Q: What are the target and the starting design, and how do they fit together? Here are the sequences.

Target, a phage head closure protein from the Rhizobium/Agrobacterium group: MNGFTIPDPGEMQARLTLQALLEEPDGQGGLLGNFADVARLWGRVELKAVALSELAGAERAVTTCHVTVYYRDDLAAGQRLLWRDRQLAIRAVLEPDAARRFLLLVCEEESR

Starting design, an 85-residue minibinder: SLEKELEKLMKKVKGKSEKSIYKVFKKIMGEKFKKNAASEYLVEMLKKAKSLKNLRDSIKSILQLDDEEVNEEFIKKILEEIEKQ

Backbone model:
Amino acid sequence: MNGFTIPDPGEMQARLTLQALLEEPDGQGGLLGNFADVARLWGRVELKAVALSELAGAERAVTTCHVTVYYRDDLAAGQRLLWRDRQLAIRAVLEPDAARRFLLLVCEEESR
Amino acid sequence: SLEKELEKLMKKVKGKSEKSIYKVFKKIMGEKFKKNAASEYLVEMLKKAKSLKNLRDSIKSILQLDDEEVNEEFIKKILEEIEKQ
Repeated sequence: MNGFTIPDPGEMQARLTLQALLEEPDGQGGLLGNFADVARLWGRVELKAVALSELAGAERAVTTCHVTVYYRDDLAAGQRLLWRDRQLAIRAVLEPDAARRFLLLVCEEESR
Repeated sequence: SLEKELEKLMKKVKGKSEKSIYKVFKKIMGEKFKKNAASEYLVEMLKKAKSLKNLRDSIKSILQLDDEEVNEEFIKKILEEIEKQ
């Protein structure tokens, strides 16, 4: 994995809450989605890019973050991480090392 | 103090096998503790810790605990179990 560095435990100090989307019927033939807490993690959050984009006629900032966590088997795209007051949408879950010690989470945050 | 208990733990883990340490963590945490490549790496780093901060950070990562959960009483519990090994 290009650009990935092996963190030591002292770098894994971001306290994260993993949330998964829980979908329930809305009573009208559709679904309502709510995020539910699944687990707490320690990780390393790295800011990679901040881009301005236009959504619905307004400028918005989109931040791309790489979040490194220790390996676990319950992470997937579509989940999100809460970090401080920020919501990081998980877009991809990558295995950056052959030994399966870590996962690299490619995340996006859209500032409003 | 937490620091005194961490000093005791740092010395004790150097003299214990990784297998013994896994047994202690499994007993304390039960099903929350998973033995895999990540936990094996972290136990190695725990034994190589050069500071009390590194030791505590390793424990937090191995056991997925908050800062407040890795307190003096918790470290004493680890020490008690590790002495049984």

A: The structures and binding effects are all computed, not measured, and may be mistaken. On binder helix 3, A38, Y41 and L42 rest against a target patch formed by Y70, Y71, R101 and F102, while M45 meets target P9. On helix 4, D57 and K60 hydrogen-bond to target Q13, and S61 lies against target Y70. In the following loop, the L65 backbone bonds to target W42, and D66 forms salt bridges with target R15 and R40.

Q: With that as the baseline, does A37R/Y41Q strengthen or weaken the complex?

A: It is predicted to weaken it greatly. Binder A37 only grazes target A99, R100 and R101, while Y41 leans on target Y70, R101 and F102. The mutant cannot be placed reliably. Losing the ring or adding a positive charge near arginines could each be responsible.

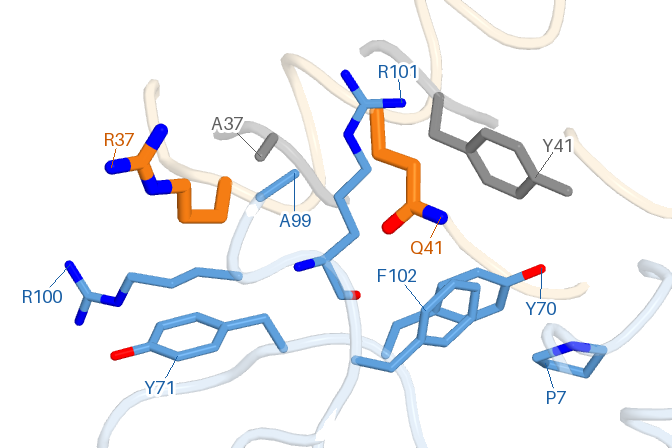
Binder A37R/Y41Q near target Y70, R100, R101 and F102, with old side chains gray, new ones orange and target residues blue. Here and below, any dashes link polar atoms that lie close in one sampled model; the text goes by what most predictions agree on, which may be fewer bonds.

Q: Does A38E lose or gain affinity?

A: It loses predicted affinity. Binder A38 nestles against target Y70, Y71 and R101, whereas glutamate finds no lasting partner. Some contacts appear elsewhere, but binder L42 leaves target Y70. The spot probably suits a small side chain.

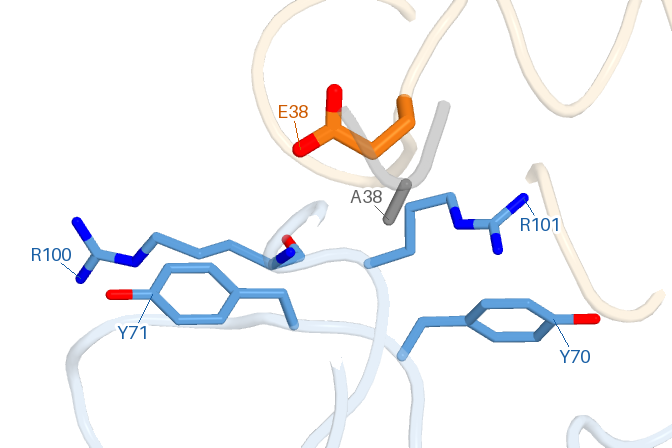
Binder A38E beside target Y70, Y71 and R101.

Q: Would S61D be a stronger or a weaker candidate?

A: Much stronger in the predictions, and it becomes the baseline. Aspartate keeps serine's contact with target Y70 and adds a hydrogen bond to it, while the binder's Q64 backbone gains one to target R15. These bonds apparently outweigh some lost packing by binder Y41 and D57.

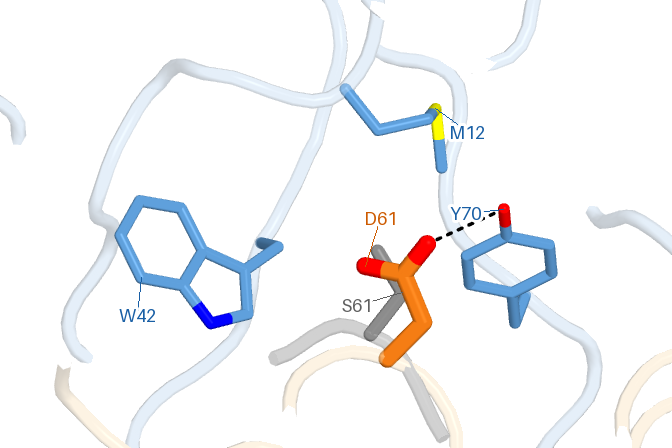
Binder S61D among target M12, W42 and Y70.

Q: Is Q64F/D66L predicted to strengthen or weaken binding?

A: To weaken it sharply. In the baseline, binder Q64 hydrogen-bonds to target R15 and W42, and D66 pairs with target R15 and R40. No dependable arrangement emerges for the mutant, plausibly because hydrophobic side chains are poor partners for this charged patch.

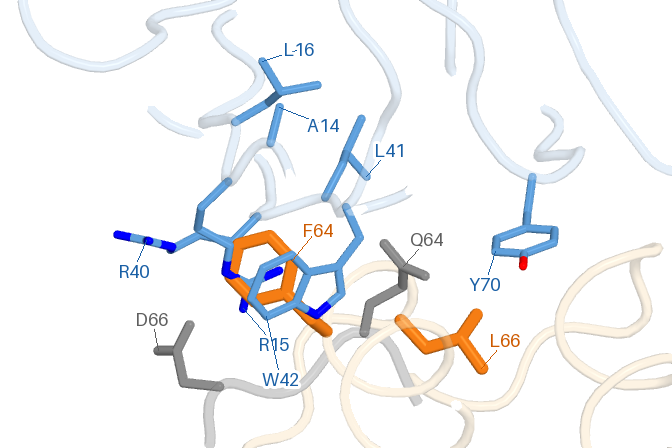
Binder Q64F/D66L overlaid on the baseline pose, near target R15, R40 and W42.

Q: How does binding shift, if at all, with A37E/Y41H?

A: Modelled binding shifts far downward. Binder A37 skims the target's 99–101 loop and Y41 rests on target R101, but the mutant's position is uncertain. Glutamate might seem suited to those arginines, yet its size, or histidine's smaller ring, may cost more.

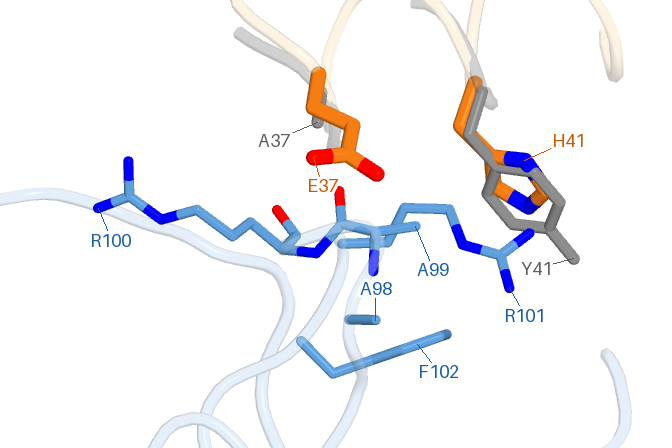
Binder A37E/Y41H overlaid on the baseline pose, near target R100, R101 and F102.

Q: Does E31K strengthen or weaken the complex?

A: It weakens the predicted complex severely, leaving no trustworthy pose. Binder E31 sits in a loop without a stable target contact, so contacts do not explain the effect of this charge reversal.

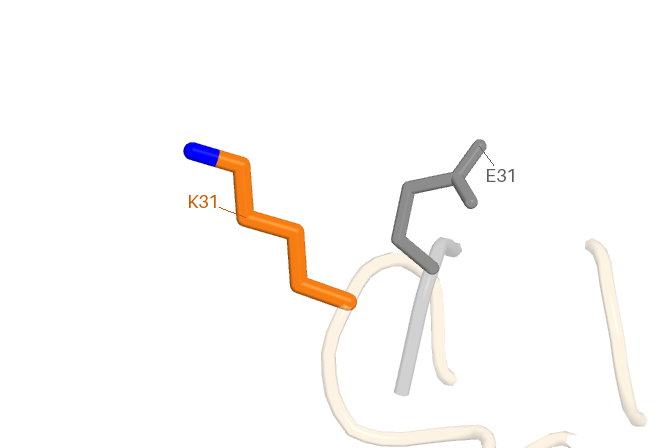
Binder E31K overlaid on the baseline pose, with no target residue near enough to draw.

Q: Does L42N/D66S lose or gain affinity against the baseline?

A: It loses a great deal of computed affinity, and its placement is unresolved. The mutations remove both the leucine that covers target Y70 and the charge that pairs with target R15 and R40. Either could matter.

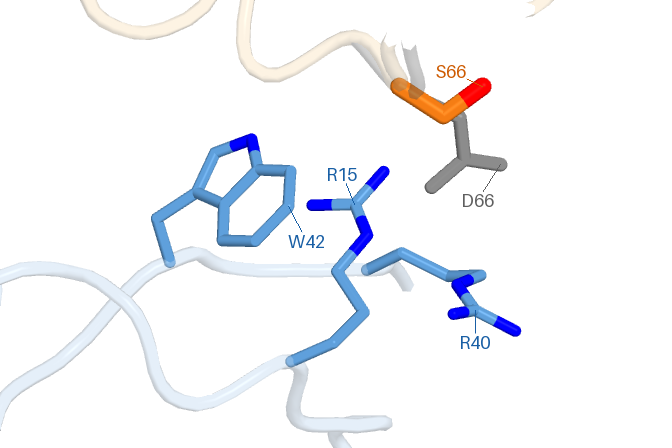
Binder D66S overlaid on the baseline pose, near target R15, R40 and W42.

Q: Would N36R/L42F make a stronger or a weaker candidate?

A: Far weaker, the predictions suggest. Binder loop residue N36 lies against target Y71, and L42 against target Y70. Both replacements are bulkier and might crowd these tyrosines, though there is no reliable pose to confirm it.

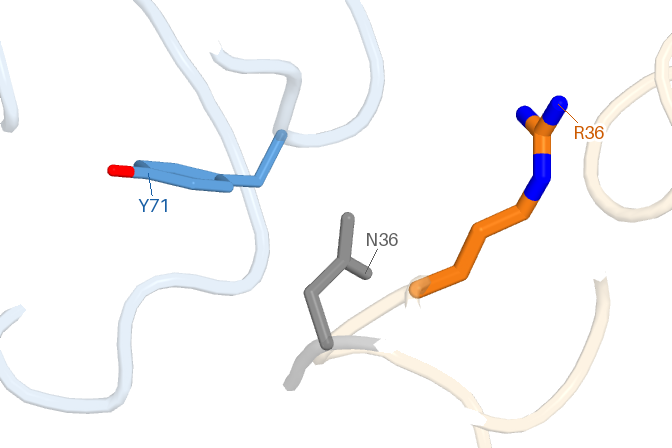
Binder N36R beside target Y71.

Q: Is L65F expected to strengthen or weaken binding?

A: It is expected to weaken it greatly. Binder L65 bonds to target W42 through its backbone, which phenylalanine could also do, yet the mutant finds no convincing fit. Perhaps the ring disturbs the loop's shape.

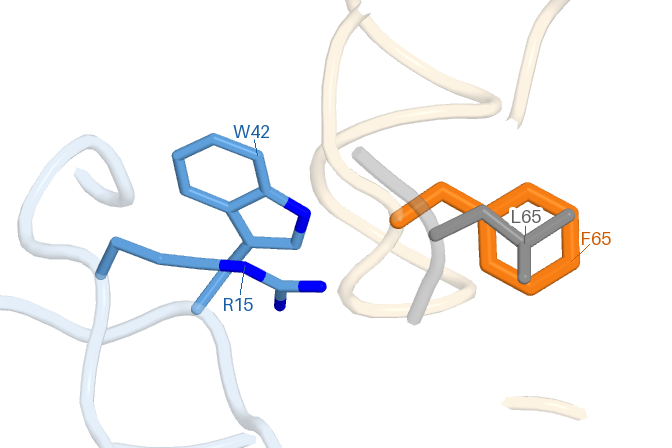
Binder L65F overlaid on the baseline pose, near target R15 and W42.

Q: Which way, if any, does A37I/A38E move binding?

A: Steeply downward, as modelled. Binder A38 fits against target Y70, Y71 and R101, with A37 at the edge of that patch. Enlarging both may keep helix 3 from settling there, although the mutant's contacts are unclear.

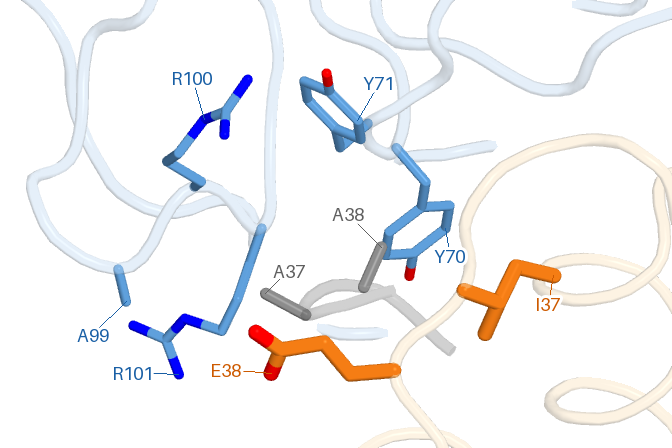
Binder A37I/A38E overlaid on the baseline pose, near target Y70, Y71 and R101.

Q: Does L42I/L65Y strengthen or weaken the complex?

A: It weakens the modelled complex. Binder I42 still touches target Y70, and Y41 regains target Y70 and F102. However, Y65 bonds to the backbone of target Y71, giving up the bond L65 makes to target W42. That may be an unfavorable trade.

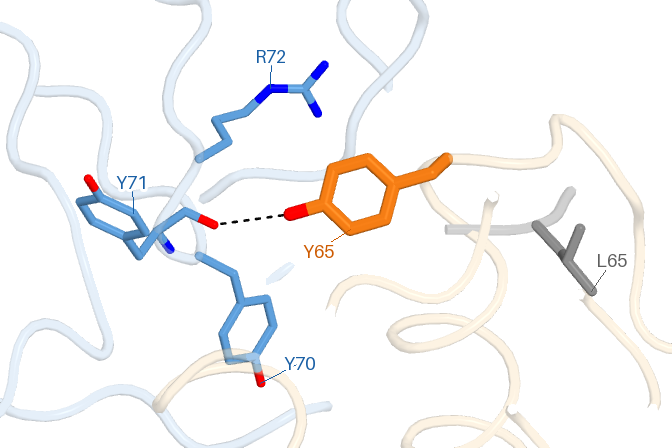
Binder L65Y near target Y70, Y71 and R72, with the old binder overlaid on the new pose.

Q: Is affinity lost or gained with K60A/Q64L?

A: Much of the predicted affinity is lost, and no clear pose remains. Binder K60 only brushes target W42 in this baseline, while Q64 bonds to that residue's backbone. Leucine's side chain cannot do so, which offers one explanation, but the mutations are not separated.

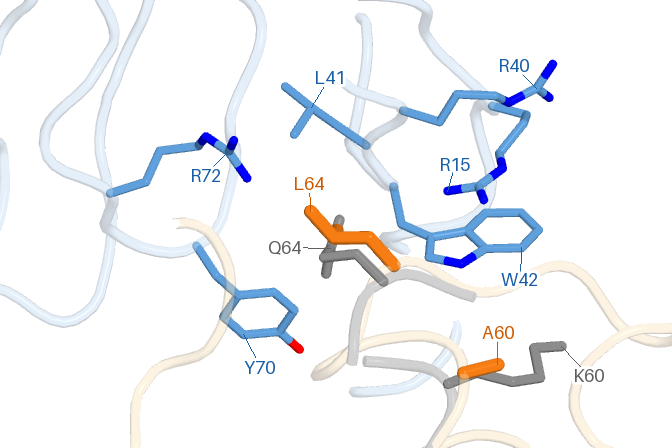
Binder K60A/Q64L overlaid on the baseline pose, near target R15, R40 and W42.

Q: Would N54Q/D61N be a stronger or a weaker candidate?

A: Stronger, by prediction, and both mutations join the baseline. Binder position 54, on helix 4, makes no persistent contact before or after. N61 keeps the bond to target Y70, adds packing against target P9 and bonds to the target's M12 backbone, probably because an amide can donate hydrogen bonds as well as accept them. Binder Y41 also reaches target I6 and P7.

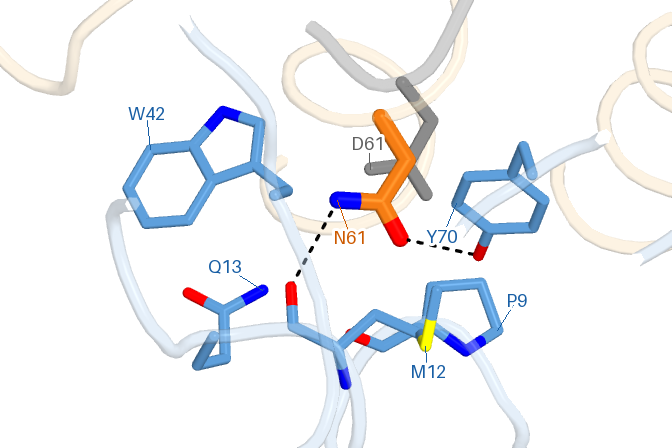
Binder D61N among target P9, M12 and Y70.

Q: Is A37H/N61I predicted to strengthen or weaken binding?

A: To weaken it heavily. Binder residue 37 moves from target R101 to R100. I61 lies against target W42 and Y70 but lacks asparagine's hydrogen bonds, and binder Y41 loses target I6, P7 and F102. Either mutation could be behind the drop.

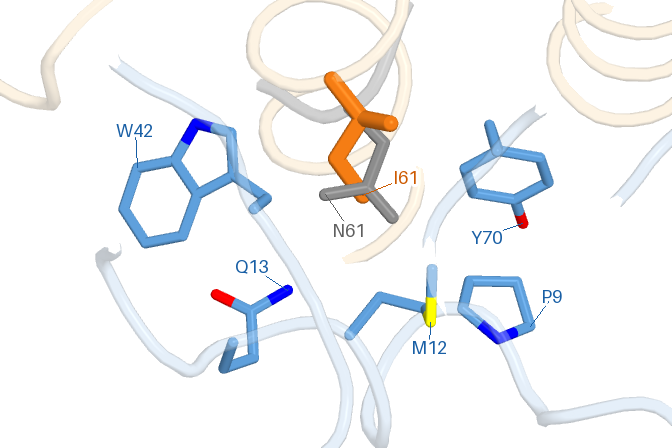
Binder N61I among target M12, W42 and Y70.

Q: How does binding shift, if at all, with A37L?

A: Computed binding falls a long way. Where alanine meets target R101, leucine meets target Y71, R72 and D73. Binder N61 gains contacts, but A38 comes off target Y70 and R101, suggesting that the extra bulk displaces helix 3.

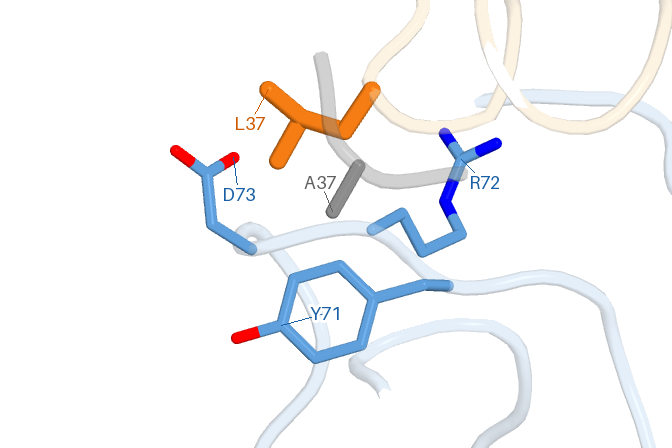
Binder A37L near target Y71, R72 and D73, with the old binder overlaid on the new pose.

Q: Does M45S/N61V strengthen or weaken the complex?

A: It is predicted to weaken it greatly. Serine loses methionine's contact with target P9. Valine touches target M12, W42 and Y70 without asparagine's hydrogen bonds, and binder Q64 lets go of target R15. As with isoleucine, packing alone may be insufficient at 61.

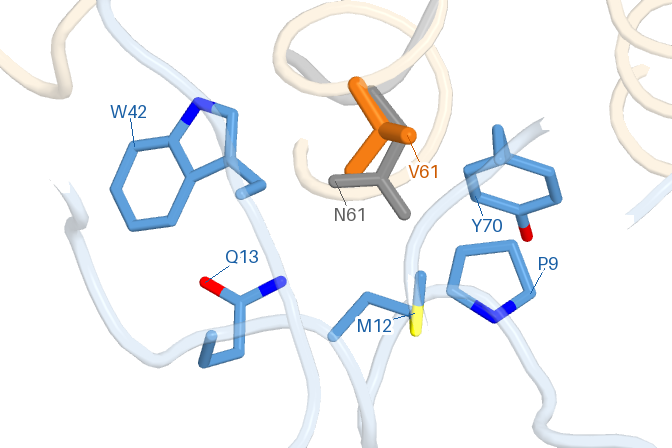
Binder N61V among target M12, W42 and Y70.

Q: Does M29Q/Q64N lose or gain affinity?

A: It gains predicted affinity and becomes the baseline. Binder position 29, on helix 2, stays out of steady contact. N64 retains the backbone bond to target R15, adds a side-chain bond to it, and bonds to the backbone of target R40 instead of W42. The binder's K60 backbone picks up target W42. The shorter amide seems to fit better, though M29Q may contribute.

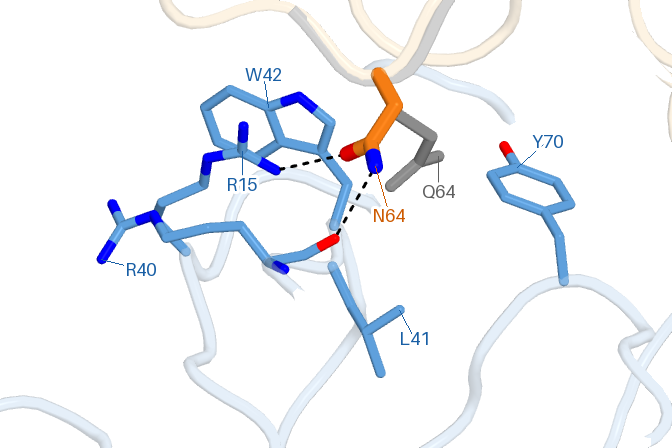
Binder Q64N beside target R15, R40 and W42.

Q: Would A37V/Y41R be a stronger or a weaker candidate?

A: Much weaker, as computed. Binder V37 gives up target R101 and merely grazes Y71. Binder Y41 spans target I6, P7, Y70, R101 and F102, whereas arginine keeps only R101, where like charges probably repel.

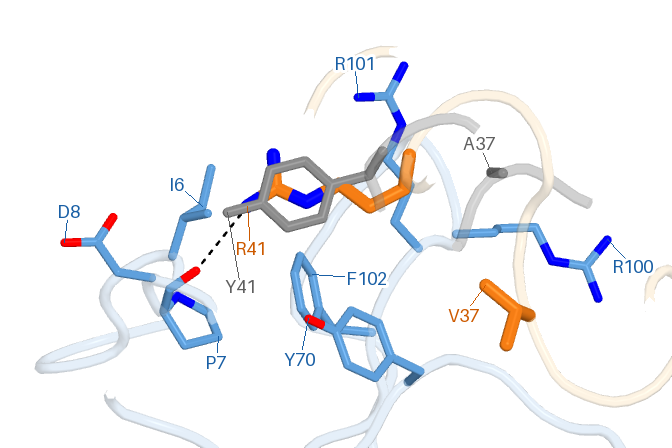
Binder A37V/Y41R near target I6, Y70, R101 and F102.

Q: Is L42M predicted to strengthen or weaken binding?

A: Neither; predicted binding stays about the same, and the baseline keeps leucine. Methionine covers target Y70 too, apparently serving the same hydrophobic role, although binder A37 slips off target R101.

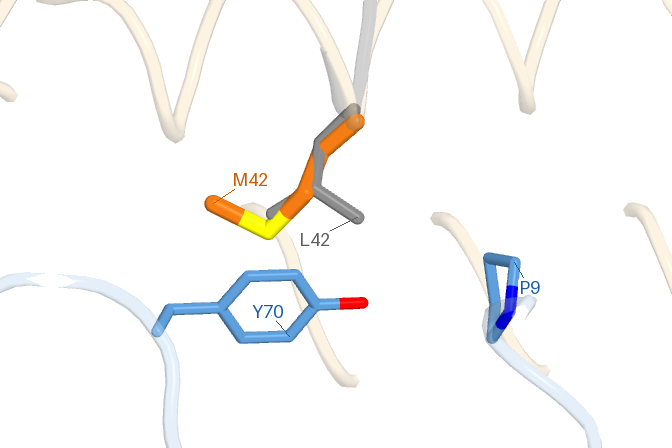
Binder L42M near target P9 and Y70.

Q: Which design comes out best overall?

A: The one carrying M29Q/N54Q/S61N/Q64N, which has a confidently modelled interface and is predicted to bind far better than the start.

Its sequence: SLEKELEKLMKKVKGKSEKSIYKVFKKIQGEKFKKNAASEYLVEMLKKAKSLKQLRDSIKNILNLDDEEVNEEFIKKILEEIEKQ

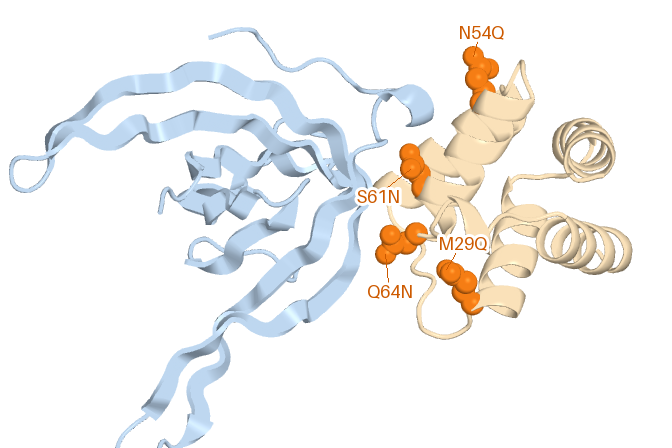
The final complex, with the target pale blue, the binder pale orange and side chains that differ from the start as orange spheres.

Q: What does this target want from a binder?

A: The predictions favor close packing by helix 3: alanines at 37 and 38 beside target R101, tyrosine at 41 reaching from target I6 to F102, leucine or methionine at 42 over target Y70, and methionine at 45 on target P9.

Further along the binder, they favor polar groups. Asparagine at 61 bonds to target M12 and Y70, asparagine at 64 to target R15 and R40, and K60 to target Q13. The L65 backbone holds target W42, and D66 pairs with target R15.

They disfavor larger residues at binder 37 and 38, replacing Y41, hydrophobic residues at 61, 64 or 66, aromatic rings at 65 and lysine at 31. Much of this rests on paired mutations, so the clearest lessons are to keep 37 and 38 small and to give 61 a side chain that hydrogen-bonds to target Y70.